# Substitutions in a minibinder against a Bacillota transcriptional repressor

The binder covers a mixed surface on its target, a transcriptional repressor from Bacillota. One part is a helix with small, polar residues at its start and a tyrosine and an arginine farther along. Beside it, strands joined by a short turn offer hydrophobic side chains and exposed backbone.

Target sequence: MRNTKQRDCIFDIVNSSYNHLNAYQIYDIAKKVIYNISLGTVYRNLAWLSEHNKVRTIVVDGIVRYDRNVVHDHFICNECKNIIDIPRNDNSNNYIDGNLVIDYDVKYVGICKKCLERKEKNGIKRKQD

Starting binder, 66 residues: QEPGRLTREEVIEIYAEFSQNLIEYGDAEGYEAIFAILLRDASDEARPLLERDIAQFREFARRLAQ

Modelled complex:
């Protein structure tokens, strides 16, 4: 199995990105640095990295996107589908009803600031009539 | 063409590669995680083909382990 160089490249693409890339976007970048890398190889290495907690995944509109393995939450705009990283300050004991929490994932879904401003402009125009 | 969705042609190419890797290396470990991700990313047109291919891969791997 000759995947160490390819896996390191794919890991670096995910780890250096703040744009929550999907597999196809990662593949487009990887093709520029790895001769003849296949989409199947990209998926195989992303699955390995995810399974071994080297990257994190988030599902948006049924498509898997990849993120650095850094603890933060996500806000997903239901209008424009933009993903916003939400910082997490976790200084407390993580017990829920006597159960130890060793990990959790928070996904907020709503309408982002830009989309809200667009909607408010439309409503203000109508009210000014 | 939906961005980030696997087409039927991409599924065919991926399966051919995975089958060849299984033949060459004889190792099916880790493919279940890969299949889960592929099923999420599959287009509606590609999903039935992918499900068939996954079933064939599992059977092939089982026979090789005997």
């Amino acid at each position: 199995m000759r995947n160490t160089k390819q896996r390191d490249c794919i890991f670096d693409i995910v780890n250096s990105s703040y744009n929550h890339l999907n597999a196809y976007q990662i593949y487009d970048i990887a093709k520029k640095v790895i001769y003849n890398i296949s989409l199947g190889t990209v998926y195989r290495n992303l699955a390995w990295l995810s399974e071994h907690n080297k990257v994190r995944t988030i599902v948006v509109d049924g498509i898997v996107r990849y993120d650095r393995n850094v603890v933060h939450d996500h806000f997903i705009c239901n209008e424009c589908k933009n993903i916003i990283d939400i910082p997490r300050n976790d200084n407390s004991n993580n017990y829920i009803d006597g159960n130890l929490v060793i990990d959790y994932d928070v996904k907020y879904v709503g309408i982002c600031k830009k989309c809200l401003e667009r909607k408010e402009k439309n409503g203000i125009k109508r009210k000014q009539d | 063409q939906e961005p980030g969705r696997l087409t039927r042609e991409e599924v065919i190419e991926i399966y051919a590669e995975f089958s060849q890797n299984l033949i060459e290396y004889g190792d099916a470990e880790g493919y279940e995680a890969i299949f889960a991700i592929l099923l999420r990313d599959a287009s509606d047109e590609a999903r039935p083909l992918l499900e068939r291919d996954i079933a064939q891969f599992r059977e092939f791997a089982r026979r090789l382990a005997q």

The binder meets this surface with an N-terminal loop and two helices. Every structure here, and every gain, loss or tie, is a computed estimate rather than a measurement. Each round makes one substitution in the running best, which at first is the starting design.

## Round 1: Gly4Met

In terms of predicted binding, Gly4Met makes the binder far inferior to the running best. Gly4, in the binder's loop, only grazes target Asn22, Tyr24 and Ile63, and with methionine no reliable binding pose emerges. The loop may need glycine's flexibility or small size, since such light contacts hardly explain the loss.

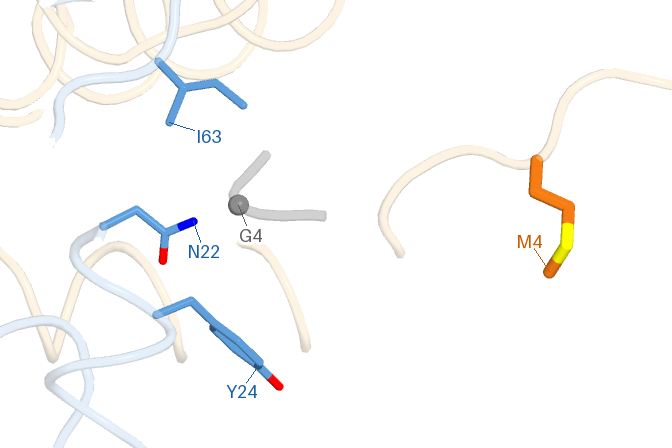
Gly4Met overlaid on the earlier pose, with the old side chain in gray, the new one in orange, and target Asn22, Tyr24 and Ile63 in blue. These views use one predicted model apiece and draw its polar contacts as dashes; the text goes by what most predictions agree on, which may be fewer bonds.

## Round 2: Asp41Leu

Asp41Leu is predicted to reduce affinity sharply. From binder helix 2, Asp41 rests against target Tyr43 and hydrogen-bonds to both that residue and the backbone of Val64. Leucine has a similar branched shape but can form neither bond, which probably explains why the variant cannot be placed with confidence.

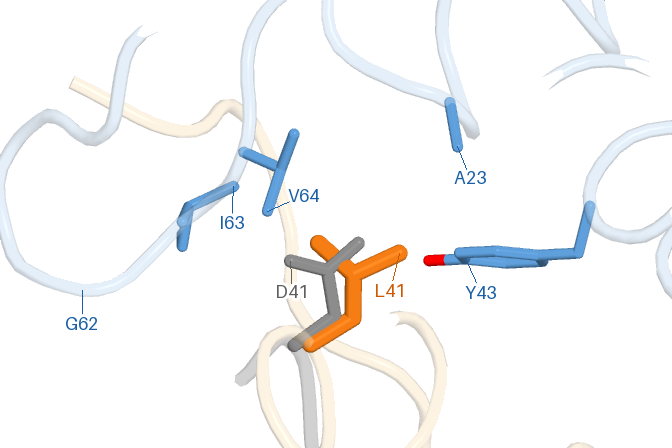
Asp41Leu overlaid on the earlier pose, near target Tyr43 and Val64.

## Round 3: Arg5Leu

In the Arg5Leu variant, modelled recognition of the target is much poorer than in the running best. The binder's loop residue Arg5 lies against target Ile63 and hydrogen-bonds to the backbone of Asp61. Leucine offers hydrophobic surface but no side-chain donor for that turn, and the pose becomes uncertain.

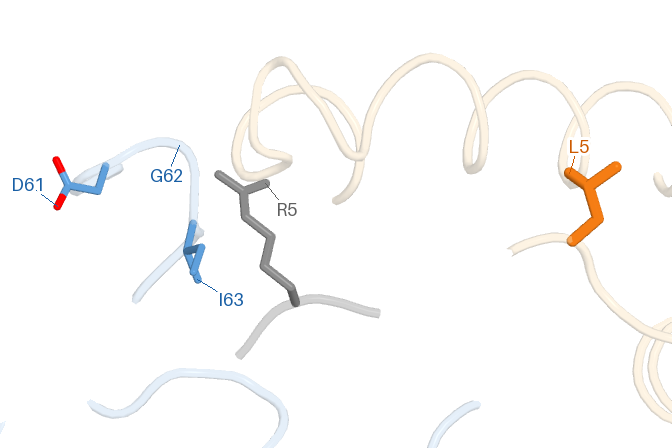
Arg5Leu overlaid on the earlier pose, beside target Asp61, Gly62 and Ile63.

## Round 4: Arg5Lys

With Arg5Lys in place, binding is expected to be far weaker than for the running best. Lysine keeps the positive charge, yet no dependable complex results. Charge alone therefore seems insufficient: arginine's reach and flat guanidinium group may be what suit the target's Asp61 backbone and Ile63.

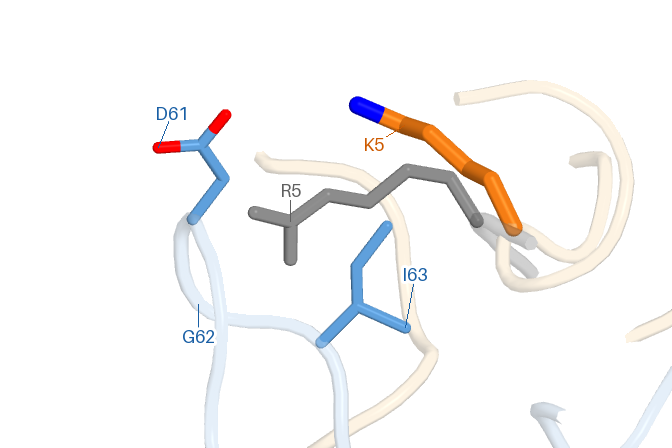
Arg5Lys overlaid on the earlier pose, beside target Asp61, Gly62 and Ile63.

## Round 5: Pro3Asn

Pro3Asn is predicted to make a far poorer binder than the running best. Pro3, in the binder's loop, merely brushes target Ile63, so direct contact does not account for the variant's lack of a clear pose. Proline restricts the backbone and may help hold the neighbouring Arg5 in position.

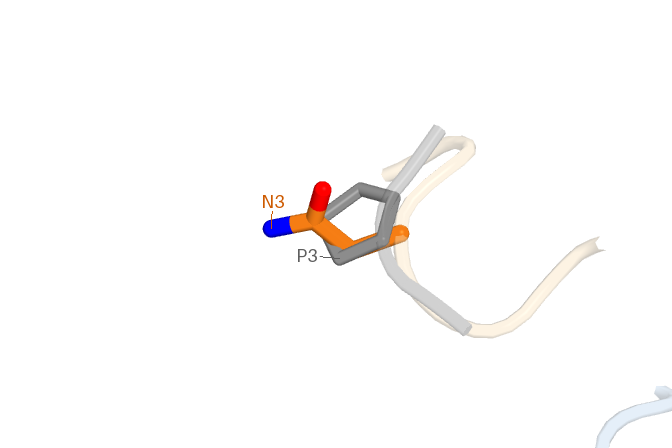
Pro3Asn overlaid on the earlier pose, with no target residue close enough to draw.

## Round 6: Ile37Trp

The computed effect of Ile37Trp is a large loss of affinity. Ile37, on binder helix 2, sits among target Tyr43, Ala47 and Val64, where helix meets strand. Tryptophan is also hydrophobic, but its rigid double ring is probably too bulky for this space, and the variant finds no convincing placement.

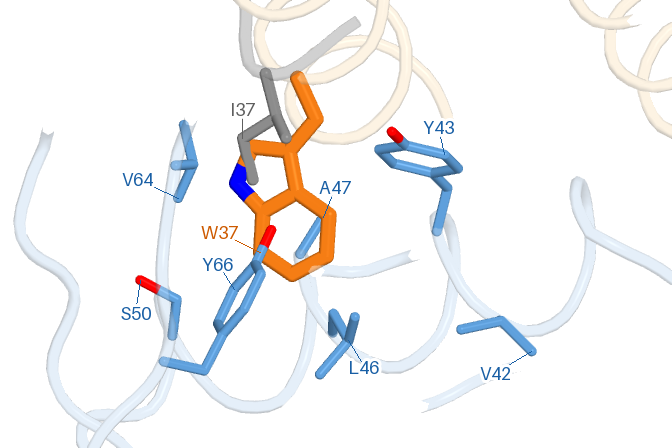
Ile37Trp overlaid on the earlier pose, among target Tyr43, Leu46, Ala47, Val64 and Tyr66.

## Round 7: Ile12Arg

In the Ile12Arg variant, predicted recognition is about equal to that of the running best. Neither side chain at this position on binder helix 1 makes lasting contact with the target, which may be why so large a chemical change is tolerated. The substitution is not carried forward.

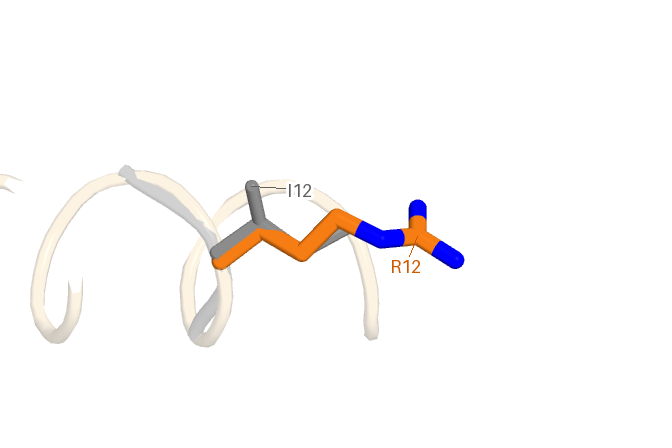
Ile12Arg, with no target residue close enough to draw.

## Round 8: Asp41Phe

With Asp41Phe in place, modelled binding is much weaker than for the running best. An aromatic ring could in principle stack on target Tyr43, but no trustworthy pose appears. Like leucine, phenylalanine cannot make aspartate's hydrogen bonds to target Tyr43 and Val64, suggesting that this site needs an acceptor more than added hydrophobic surface.

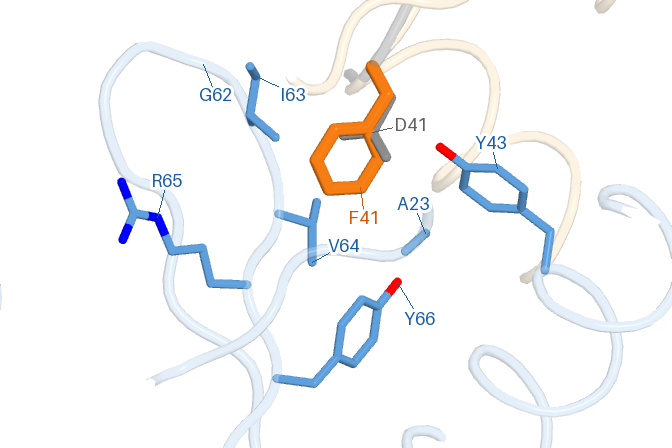
Asp41Phe overlaid on the earlier pose, near target Tyr43, Val64 and Tyr66.

## Round 9: Glu17Ala

In terms of expected binding, Glu17Ala leaves the design far behind the running best. Glu17, on binder helix 1, hydrogen-bonds to target Ser38 and Thr41 and touches Gly40. A carboxylate is well suited to such a site at the start of a helix. Alanine removes that likely anchor, and the binder's position is left unresolved.

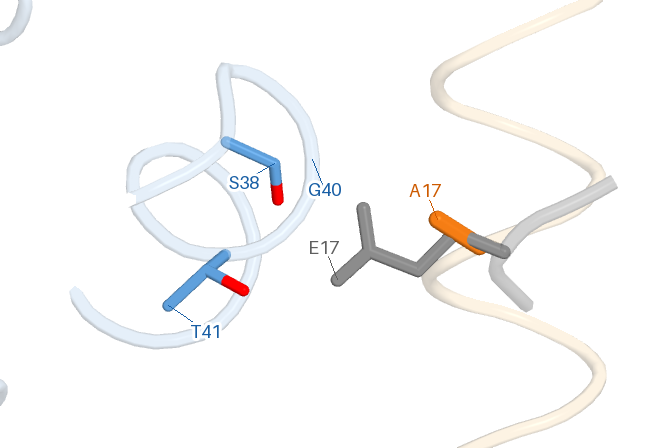
Glu17Ala overlaid on the earlier pose, facing target Ser38, Gly40 and Thr41.

## Round 10: Glu17Asp

Glu17Asp is computed to lower affinity, though less severely than alanine does. Aspartate retains the carboxylate on a side chain one carbon shorter, and its pose is also doubtful. The charge may help, but glutamate's length appears necessary to engage target Ser38 and Thr41 well.

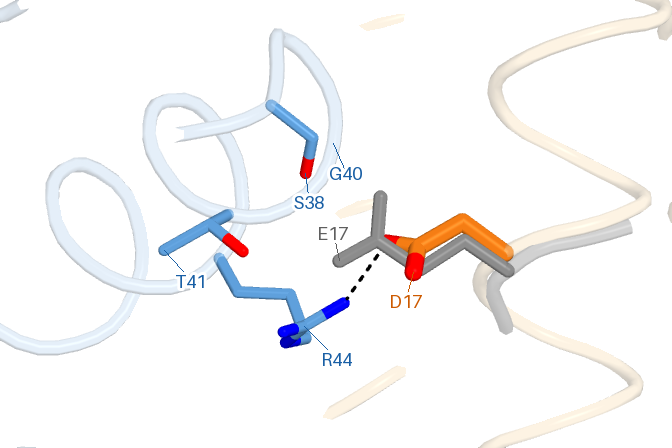
Glu17Asp with target Ser38, Gly40, Thr41 and Arg44.

## Round 11: Ile14His

In the Ile14His variant, recognition is predicted to be far poorer than in the running best. Ile14, on binder helix 1, covers target Leu39 and Gly40, where glycine allows a close approach. Histidine's polar ring probably fits this patch badly, and the variant has no well-defined pose.

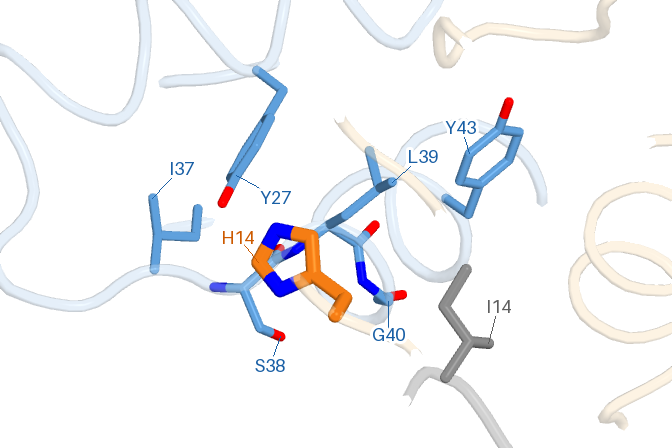
Ile14His overlaid on the earlier pose, near target Leu39, Gly40 and Tyr43.

## Round 12: Ile37Leu

With Ile37Leu in place, predicted binding is stronger than for the running best. Leucine keeps the contacts with target Tyr43, Ala47 and Val64 and also reaches Leu46. Elsewhere, binder Ala33 now meets target Glu51, and binder Ile34 meets target Tyr43.

Leucine has the same volume as isoleucine but branches farther from the backbone and favors a helix more. It may thus seat helix 2 more snugly without tryptophan's bulk. Ile37Leu is carried forward.

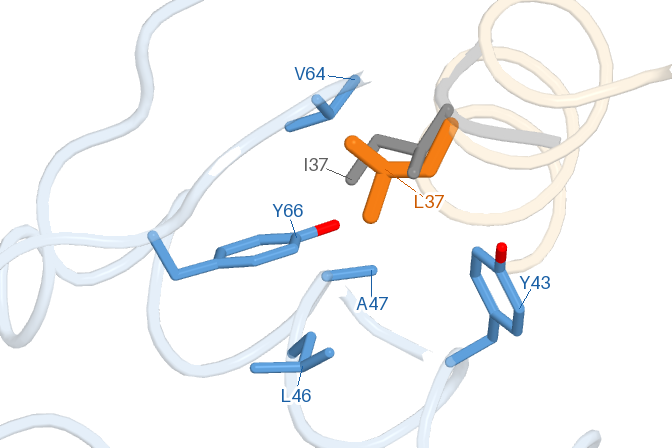
Ile37Leu among target Tyr43, Leu46, Ala47, Val64 and Tyr66.

## Round 13: Ile34Gln

Ile34Gln is expected to make the binder far inferior to the new running best. Ile34, on binder helix 2, lies against target Tyr43, Arg44 and Ala47, whereas the glutamine variant cannot be reliably positioned. Its longer, polar side chain may be hard to accommodate between closely packed helices.

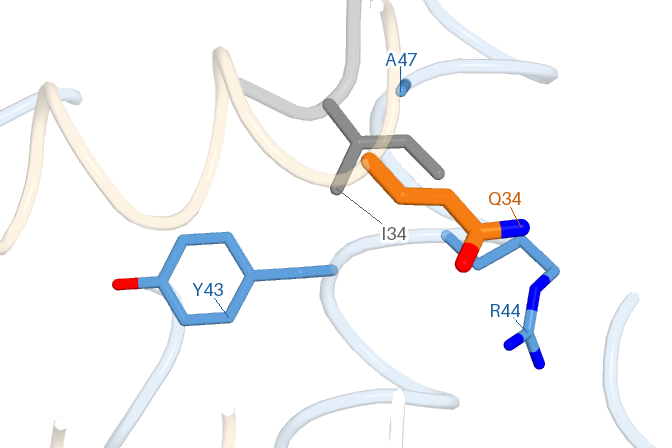
Ile34Gln overlaid on the earlier pose, against target Tyr43, Arg44 and Ala47.

## Round 14: Arg40Pro

The prediction for Arg40Pro is a steep drop in affinity. Arg40, on binder helix 2, lies across target Val59 and Val64, while proline reaches only Val64. Binder Phe18 also loses target Gly40. New contacts from binder Ile14, Glu17 and Asn21 to target Tyr43, Gly40 and Arg44, respectively, do not compensate. Proline lacks the backbone NH that a helix uses, so it may distort helix 2 and shift the interface.

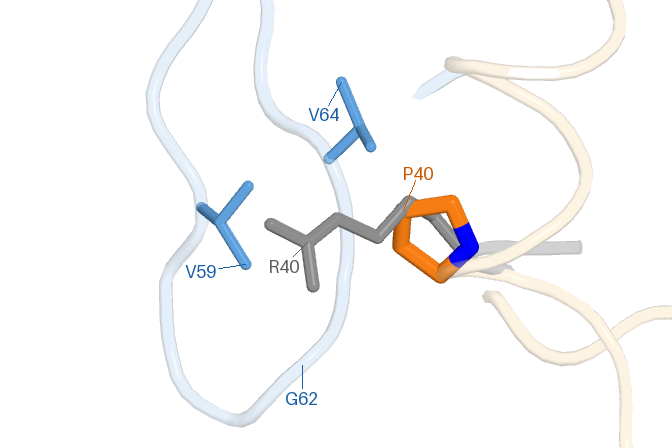
Arg40Pro beside target Val59, Gly62 and Val64.

## Round 15: Glu17Phe

In the Glu17Phe variant, computed recognition falls far below that of the running best. By now, binder Glu17 forms a salt bridge with target Arg44 as well as its hydrogen bonds to Ser38 and Thr41. Phenylalanine can supply none of these and yields no credible pose, which again points to a need for the carboxylate.

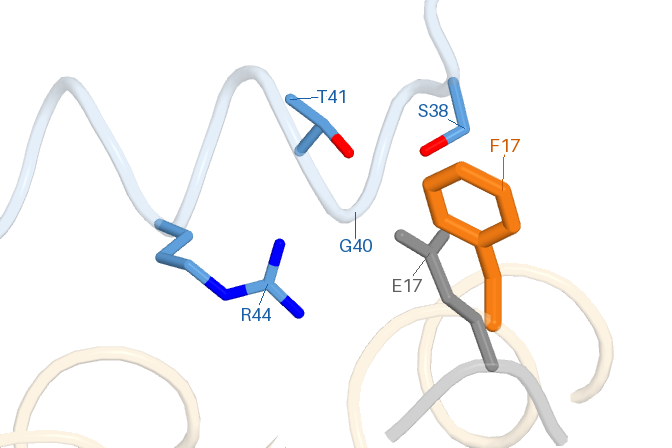
Glu17Phe overlaid on the earlier pose, with target Ser38, Gly40, Thr41 and Arg44.

## Round 16: Leu38Met

With Leu38Met in place, modelled binding is stronger than for the running best. Both side chains reach from binder helix 2 to target Tyr43, but the binder's adjacent Leu37 now also touches target Tyr66. Flexible, unbranched methionine may adapt better to the tyrosine ring and let its neighbour settle in. Leu38Met is kept alongside Ile37Leu.

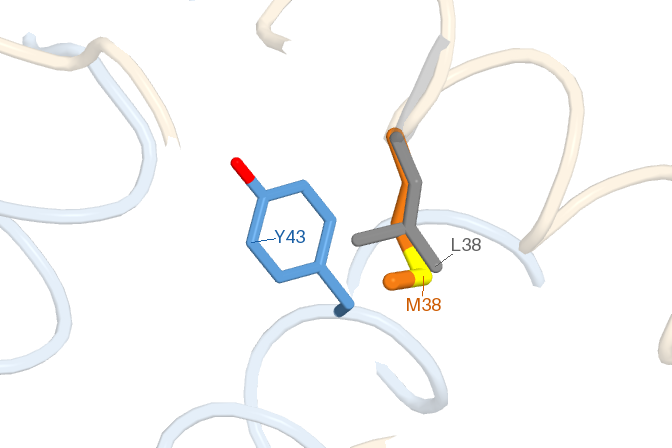
Leu38Met against target Tyr43.

## Round 17: Arg5Thr

In terms of predicted binding, Arg5Thr makes the binder inferior to the running best. The complex still forms in the model, but threonine loses the hydrogen bond to the target's Asp61 backbone and only skims Ile63. It seems too short to span the gap from the binder's loop to the target's turn.

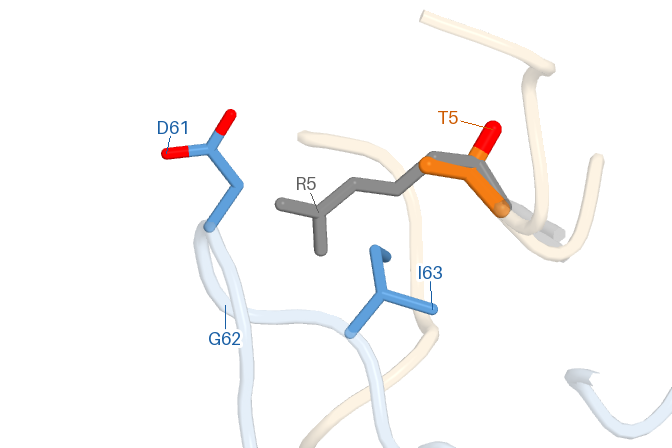
Arg5Thr beside target Asp61, Gly62 and Ile63.

## Round 18: Ile34Ala

Ile34Ala is predicted to enhance affinity. Alanine keeps the contact with target Arg44 and gives up those with Tyr43 and Ala47. Binder Glu10 gains a hydrogen bond to target Tyr24, and binder Tyr31 comes to rest on target Arg44, which loses its salt bridge to binder Glu17.

A small, helix-favoring residue may let the surfaces adjust in a way that neither isoleucine nor glutamine permits. The benefit appears to come from the wider interface, since this position itself touches less. Ile34Ala is carried forward.

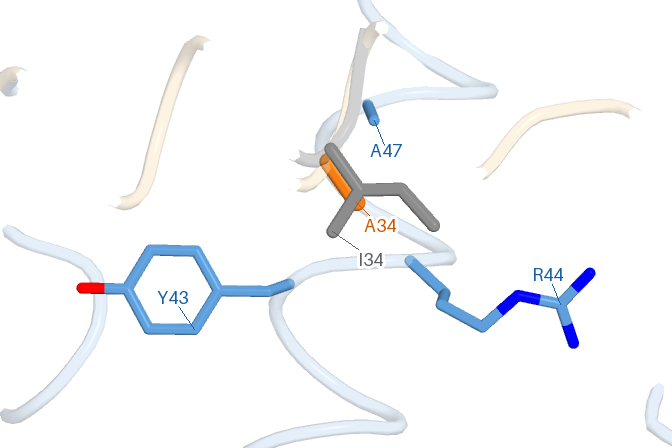
Ile34Ala facing target Tyr43, Arg44 and Ala47.

## Round 19: Arg5Asn

In the Arg5Asn variant, expected recognition is poorer than in the running best. Binder Arg5 now hydrogen-bonds to the backbone of target Gly62 while still lying against Ile63. Asparagine loses both interactions, and a hydrogen bond from its own backbone to target Tyr24 apparently does not make up for them. Arg5 stays.

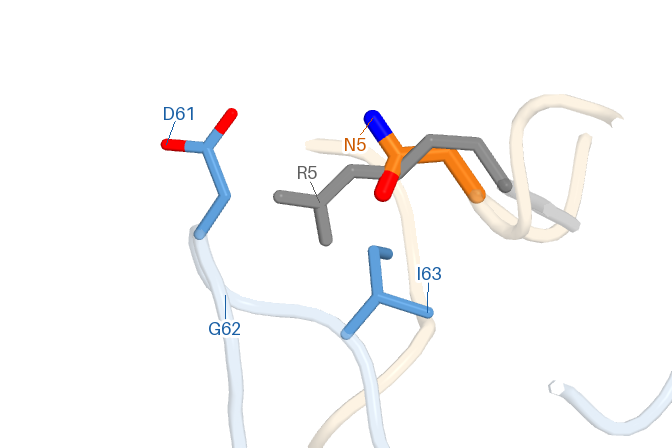
Arg5Asn beside target Asp61, Gly62 and Ile63.

## The design with Ile34Ala, Ile37Leu and Leu38Met

The best design of the series carries these three substitutions, all on helix 2. Its predicted binding is far better than that of the start, and its interface is modelled with confidence.

Final sequence: QEPGRLTREEVIEIYAEFSQNLIEYGDAEGYEAAFALMLRDASDEARPLLERDIAQFREFARRLAQ

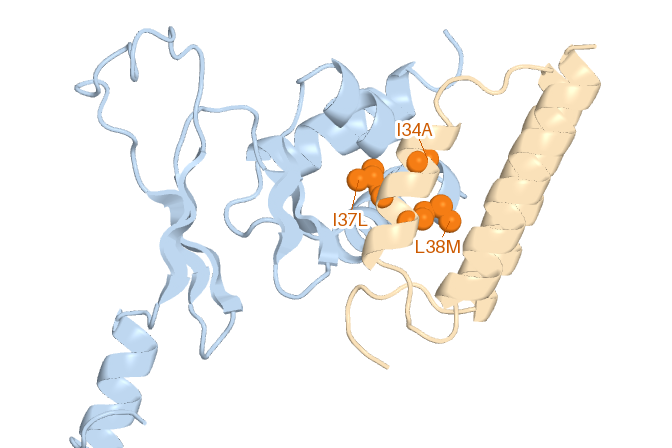
The whole final complex, with the target in pale blue, the binder in pale orange, and the side chains from Ile34Ala, Ile37Leu and Leu38Met as orange spheres.

## What this target wants from a binder

The predictions favor a closely fitted hydrophobic centre around target Tyr43. Of the residues tried, leucine does best at binder position 37, reaching target Leu46, Ala47, Val64 and Tyr66 as well. Methionine is preferred at 38, and the small alanine at 34. On binder helix 1, the aliphatic Ile14 suits target Leu39 and Gly40.

Around that centre, they favor polar side chains with suitable reach. Binder Glu17 serves target Ser38 and Thr41, binder Asp41 serves target Tyr43 and the Val64 backbone, and binder Arg5 serves the backbone of the target's Asp61–Gly62 turn. Every replacement tried at these positions lowers predicted binding, even the conservative Arg5Lys and Glu17Asp. Binder Arg40 covers target Val59 and Val64, although proline alone cannot show whether its side chain or its backbone matters more. Binder Leu6, Glu10, Phe18, Tyr31 and Ala33 also touch the target, but their preferences are untested.

The predictions argue against hydrophobic replacements for the polar anchors, tryptophan's bulk at binder position 37, polar residues such as histidine at 14 or glutamine at 34, and proline within helix 2. They also favor keeping the binder's Pro3 and Gly4, which may shape the loop even though they scarcely touch the target.